# Side-chain chemistry at the surface of an ArsR-family regulator

This site poses a problem of mixed chemistry. On a transcriptional regulator of the ArsR family from Desulfosporosinus, a binder must accommodate polar helical side chains, nonpolar groups on strands and loops, and several positive charges, all close together. The starting design is a 92-residue minibinder that meets this surface chiefly through its second helix.

Target sequence: MEEQIISMKSDFFKALAHPTRVRILERLAKNNEEVCVCELIEDLGVEQSNLSQHLSILRKQQIITSTKVGLRVMYRIKYPEVLTILENVQKILAQQFREGEAMMRHLAER

Starting binder sequence: MSEEEKEKLKTEFFKVQDEFYHLMKELGADDDRLAYALHGTEAFVQDGIELTDEDLEEFKEYASEAVERGGGNEKAKELADRLVEILKKLMS

All structures and binding outcomes described here come from computational prediction, not measurement. Each variant is made from, and compared with, the best design so far, called the incumbent. Edits always refer to binder positions.

## 1. L38I + E42P

The predicted verdict on L38I + E42P is reduced binding. Binder Glu42 hydrogen-bonds to target Gln48 and Ser52, whereas proline only rests against Gln48 and may strain helix 2. Position 38 grazes Gln48 with either side chain. The effects of the edits cannot be separated, and neither is kept.

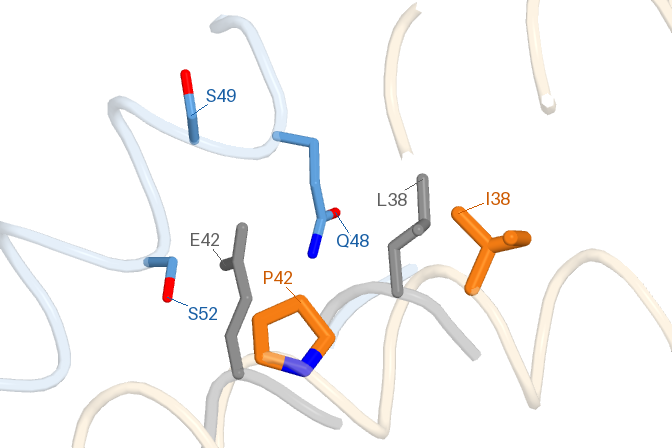
E42P and L38I beside target Gln48, Ser49 and Ser52, with old side chains gray, new ones orange and target residues blue. Here and below, any dashes link polar atoms that lie close in one sampled model; the description keeps to bonds found in a majority of the models.

## 2. E42R

Predicted binding after E42R is better than that of the incumbent. Arginine also gives up the glutamate's hydrogen bonds, but it lies against target Ser49 and Ser52, and binder Gln46 gains a hydrogen bond to the Ser52 backbone. A long, helix-friendly side chain appears to suit this polar surface, even though binder Asp47 loses its salt bridge to target Lys60. E42R is carried forward.

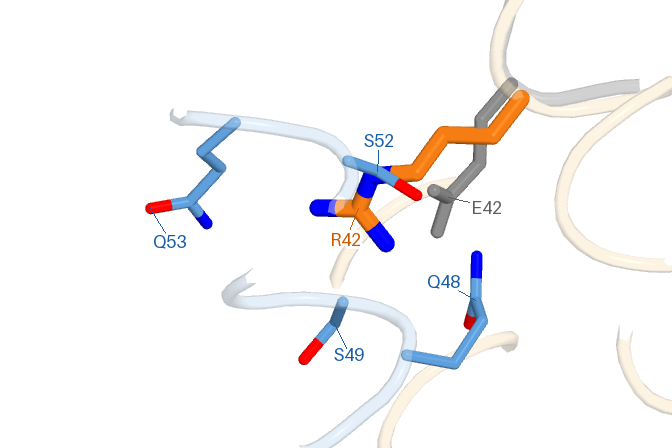
E42R with target Gln48, Ser49, Ser52 and Gln53.

## 3. G40L

The modelled interaction of the G40L variant loses much of the incumbent's strength. Binder Gly40, in helix 2, only skirts target Leu71 and Val73; leucine presses against both and against Lys68. Meanwhile, binder Glu50 loses its backbone hydrogen bond to Lys68, and Arg42 leaves target Ser52. The space is probably too tight for leucine, and the edit is dropped.

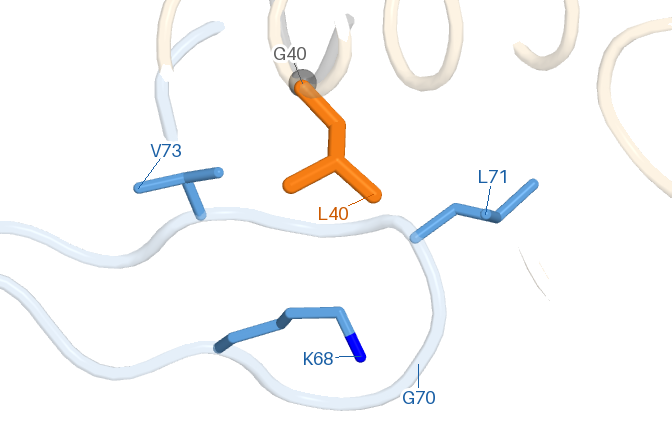
G40L with target Lys68, Gly70, Leu71 and Val73.

## 4. A35M + Y36D + G40S

The A35M + Y36D + G40S variant shows improved predicted binding. Binder Tyr36 lies against target Leu71 and Arg72, whereas aspartate hydrogen-bonds to the backbone of target Cys38 and sits by Arg72, whose charge complements its own. Binder Ser40 makes a compact contact with Leu71, and Met35, like alanine, only brushes target Ile41 and Gln48. No single edit can take the credit, and all three are kept.

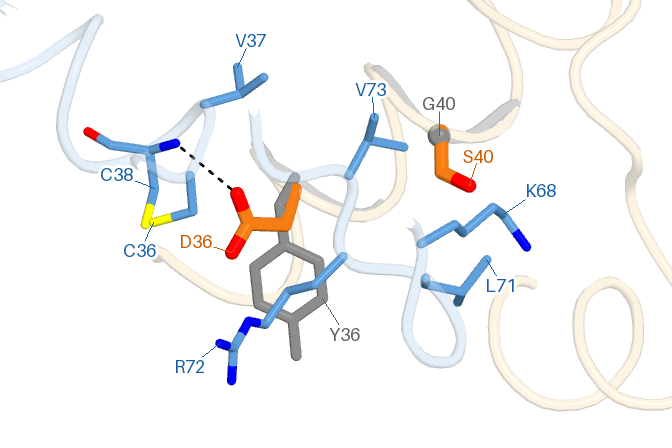
Y36D and G40S with target Cys36, Val37, Cys38, Lys68, Leu71, Arg72 and Val73.

## 5. D32N

Against the target, the D32N variant is predicted to perform on par with the incumbent. Aspartate and asparagine, alike in shape, both rest on target Cys38 from helix 2, so charge seems to matter little here. Asp32 stays.

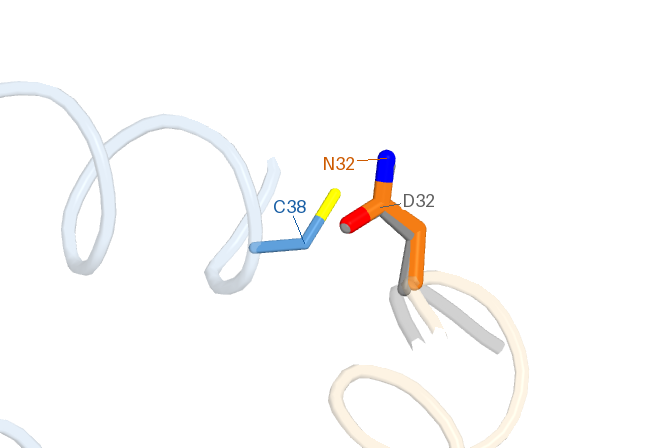
D32N beside target Cys38.

## 6. L38A

The computed verdict on L38A is essentially unchanged binding. Alanine settles against target Gln48, which leucine hardly reaches, while binder Tyr21 loses its contact with that residue. One contact may simply offset the other, and the incumbent keeps Leu38.

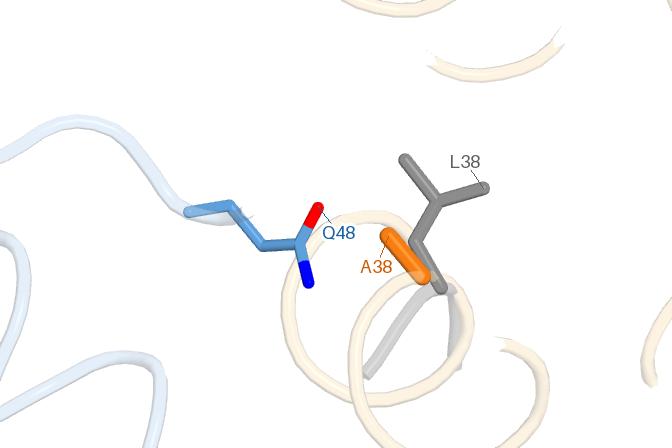
L38A beside target Gln48.

## 7. D36G + A37P + D55W

Predicted binding after D36G + A37P + D55W is far worse than that of the incumbent. Glycine forfeits the hydrogen bond to the target Cys38 backbone. Proline keeps alanine's contact with target Leu71, but adjacent glycine and proline are likely to destabilize helix 2. In helix 3, tryptophan trades the salt bridge between binder Asp55 and target Lys68 for a hydrogen bond to the Leu71 backbone. Any of these could contribute, and none is retained.

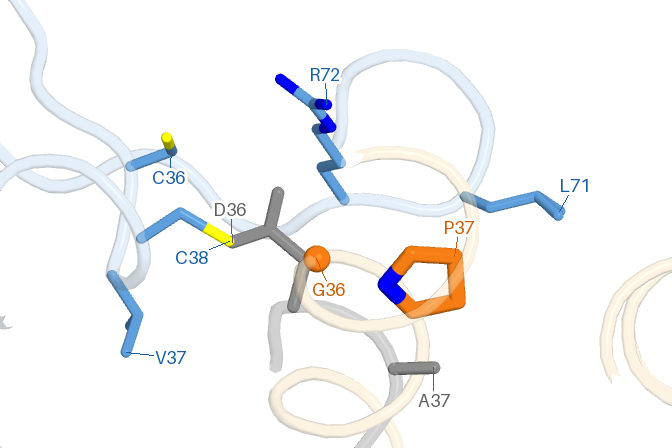
D36G and A37P with target Cys36, Val37, Cys38, Leu71 and Arg72.

## 8. Q17N + D30M

The interaction of the Q17N + D30M variant is predicted to gain strength over the incumbent. Position 17, in helix 1, only grazes target Gln48 before and after, and loop position 30 has no lasting contact with the target. Binder Met35 newly meets target Cys38, but the contacts do not otherwise explain the gain. Both edits are carried forward.

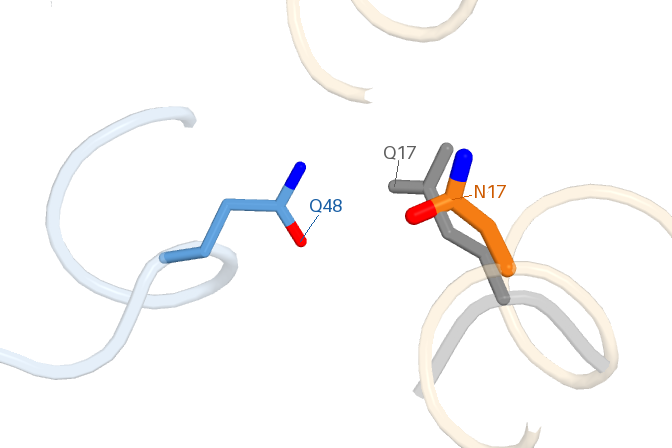
Q17N beside target Gln48.

## 9. H39I

The H39I variant shows reduced binding in the prediction. From the middle of helix 2, binder His39 contacts target Val37, Ser52, Val73 and Tyr75, hydrogen-bonding to the serine and tyrosine. Isoleucine has no polar group and reaches only target Val37 and Gln48. The bond from binder Asp36 to the target Cys38 backbone also disappears, suggesting that histidine helps seat the helix. His39 stays.

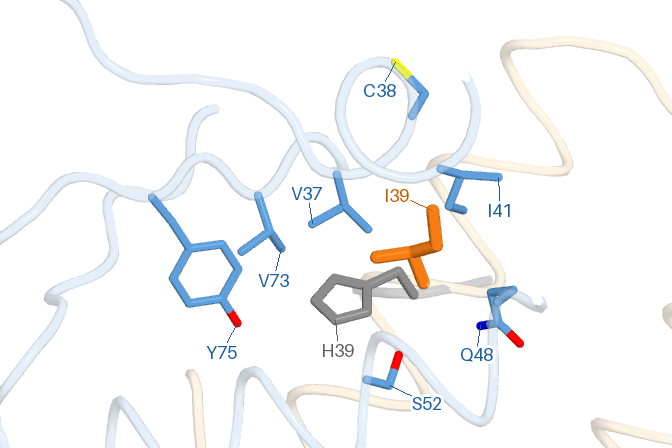
H39I with target Val37, Cys38, Ile41, Gln48, Ser52, Val73 and Tyr75.

## 10. S40Y + D55Y

Against the target, the S40Y + D55Y variant is expected to perform far worse than the incumbent. Binder Tyr40 meets target Lys68 and Val73 instead of Leu71, recalling the apparent crowding by leucine. Binder Tyr55 touches Lys68 and hydrogen-bonds to the Leu71 backbone, but cannot form a salt bridge. Bulk and lost charge are both plausible causes, and the pair is discarded.

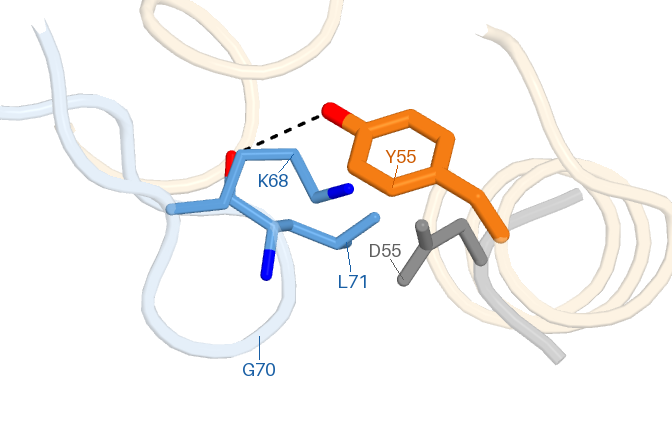
D55Y with target Lys68, Gly70 and Leu71.

## 11. Y21M + L38H + E58R

The predicted verdict on Y21M + L38H + E58R is greatly reduced binding. In helix 1, methionine loses the tyrosine's contact with target Gln48, while binder His38 stays as marginal as leucine. Binder Arg58 still lies against target Leu71, but reverses a charge facing a basic region. The small change in contacts does not account for so large a loss. The incumbent stands.

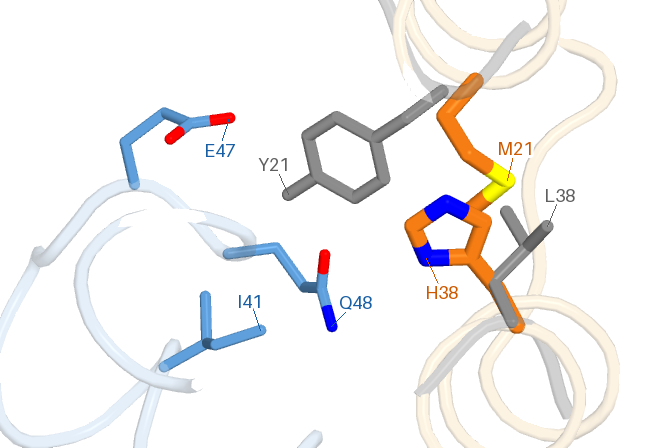
Y21M and L38H with target Ile41, Glu47 and Gln48.

## 12. H39Y

Modelled binding after H39Y is on par with that of the incumbent. Tyrosine preserves the packing against target Val37, Ser52, Val73 and Tyr75 and the hydrogen bond to Tyr75. It loses the bond to Ser52, but reaches target Leu55 and bonds to target Gln48 through its backbone. A ring bearing a polar group seems to be what this position needs. With no gain, histidine remains.

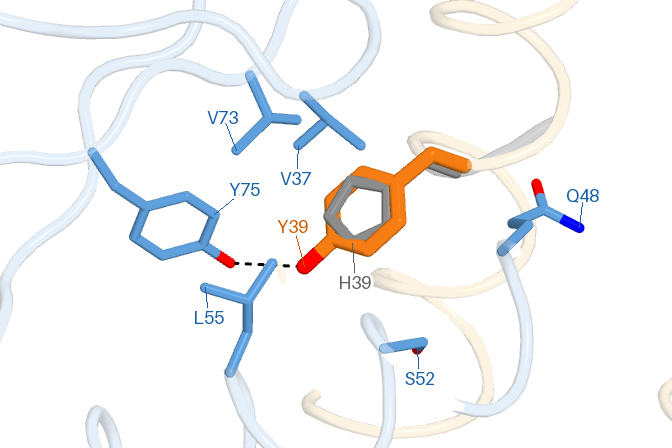
H39Y with target Val37, Gln48, Ser52, Leu55, Val73 and Tyr75.

## 13. M35A + D36F + S40L

The computed interaction of the M35A + D36F + S40L variant is far weaker than the incumbent's. Alanine surrenders methionine's packing on target Cys38 and Ile41. Phenylalanine touches target Cys38, Leu71 and Arg72, but lacks both the hydrogen bond to the Cys38 backbone and the salt bridge that aspartate now makes with Arg72. Binder Leu40 again presses on target Lys68, Leu71 and Val73, and since G40L alone is very costly, it may explain much of the loss. None is kept.

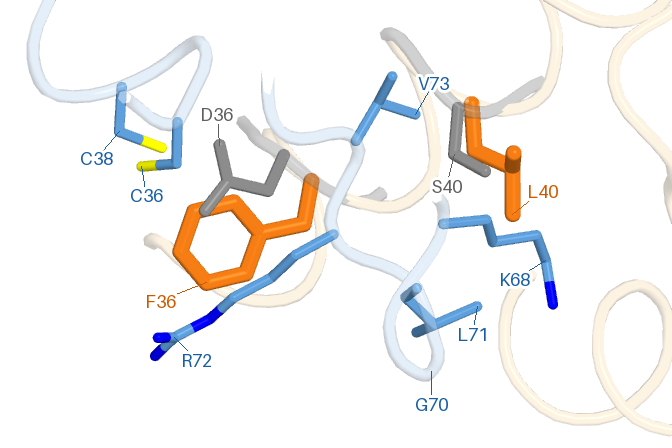
D36F and S40L with target Cys36, Cys38, Lys68, Gly70, Leu71, Arg72 and Val73.

## 14. A37N + D55E

The A37N + D55E variant shows about the same predicted binding as the incumbent. Asparagine rests on target Leu71 as alanine does, and glutamate preserves the salt bridge with target Lys68 while also reaching Gly70. Either acid apparently serves at binder position 55. The incumbent is unchanged.

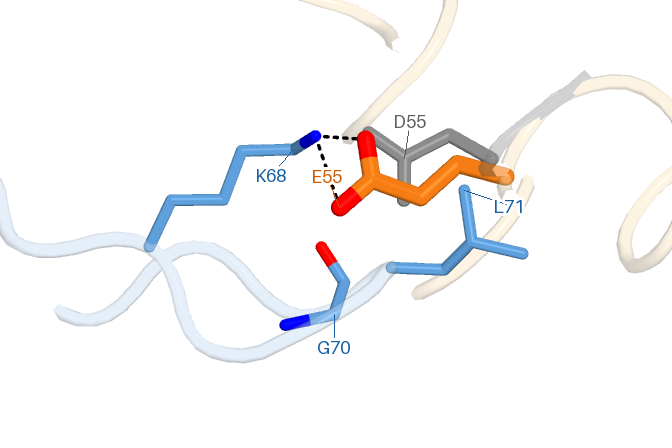
D55E with target Lys68, Gly70 and Leu71.

## 15. H39L + F59W

Against the target, the H39L + F59W variant is predicted to fall far below the incumbent. Leucine contacts target Val37, Ile41 and Gln48 but, like isoleucine, abandons Ser52, Val73 and Tyr75. Binder position 59 scarcely meets target Leu71 with either ring, although tryptophan might disturb the binder's own packing. The shares of the loss are unresolved, and both edits are dropped.

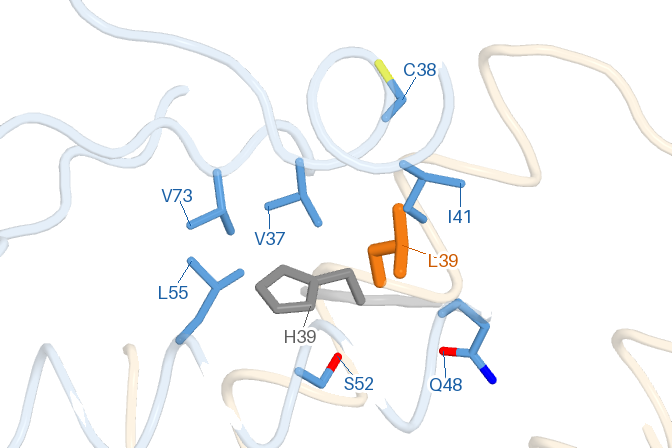
H39L with target Val37, Cys38, Ile41, Gln48, Ser52, Leu55 and Val73.

## 16. Y21T + D55F

The modelled verdict on Y21T + D55F is sharply reduced binding. Threonine fails to reach target Gln48, and phenylalanine keeps the contact with target Leu71 but loses the Lys68 salt bridge. Every aromatic replacement at binder position 55 accompanies a large loss, though always alongside other edits. Neither edit is adopted.

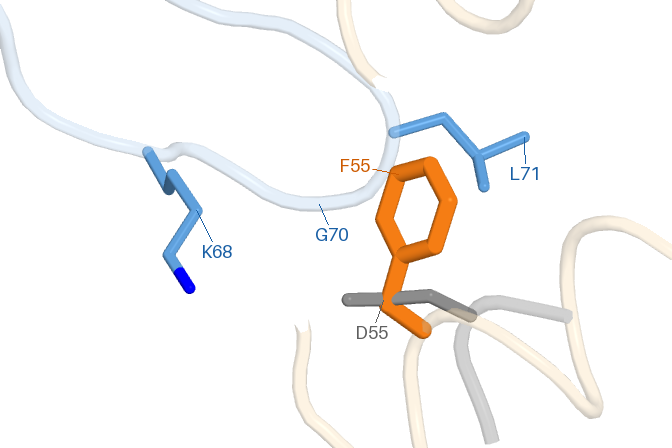
D55F with target Lys68, Gly70 and Leu71.

## What the target asks of a binder

The best design is variant 8, which carries Q17N + D30M + A35M + Y36D + G40S + E42R. It is predicted to bind far better than the starting design, and its interface is modelled with confidence.

Final binder sequence: MSEEEKEKLKTEFFKVNDEFYHLMKELGAMDDRLMDALHSTRAFVQDGIELTDEDLEEFKEYASEAVERGGGNEKAKELADRLVEILKKLMS

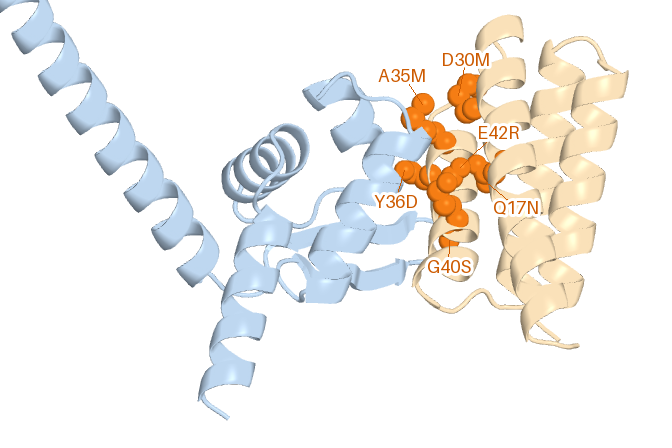
The whole final complex, with the target pale blue, the binder pale orange and side chains that differ from the start as orange spheres.

The predictions favor an interface carried by helix 2. Single edits give the clearest guidance: a polar ring, histidine or tyrosine, at binder position 39 to reach target Ser52, Val73 and Tyr75; a small residue at position 40 beside target Leu71; and arginine at position 42 along target Ser49 and Ser52.

Combined edits suggest, less firmly, aspartate at binder position 36 for the target Cys38 backbone and Arg72, methionine at 35 against target Cys38 and Ile41, and an acid at 55 for target Lys68. Binder Tyr21 and Glu58 seem worth keeping, though neither is tested alone. Positions 32 and 38 tolerate asparagine and alanine, respectively.

The predictions disfavor bulk at binder position 40 and aliphatic side chains at 39, and more tentatively aromatic rings at 55 and proline within helix 2. On this surface, added hydrophobic contact appears a poor exchange for well-placed polar interactions.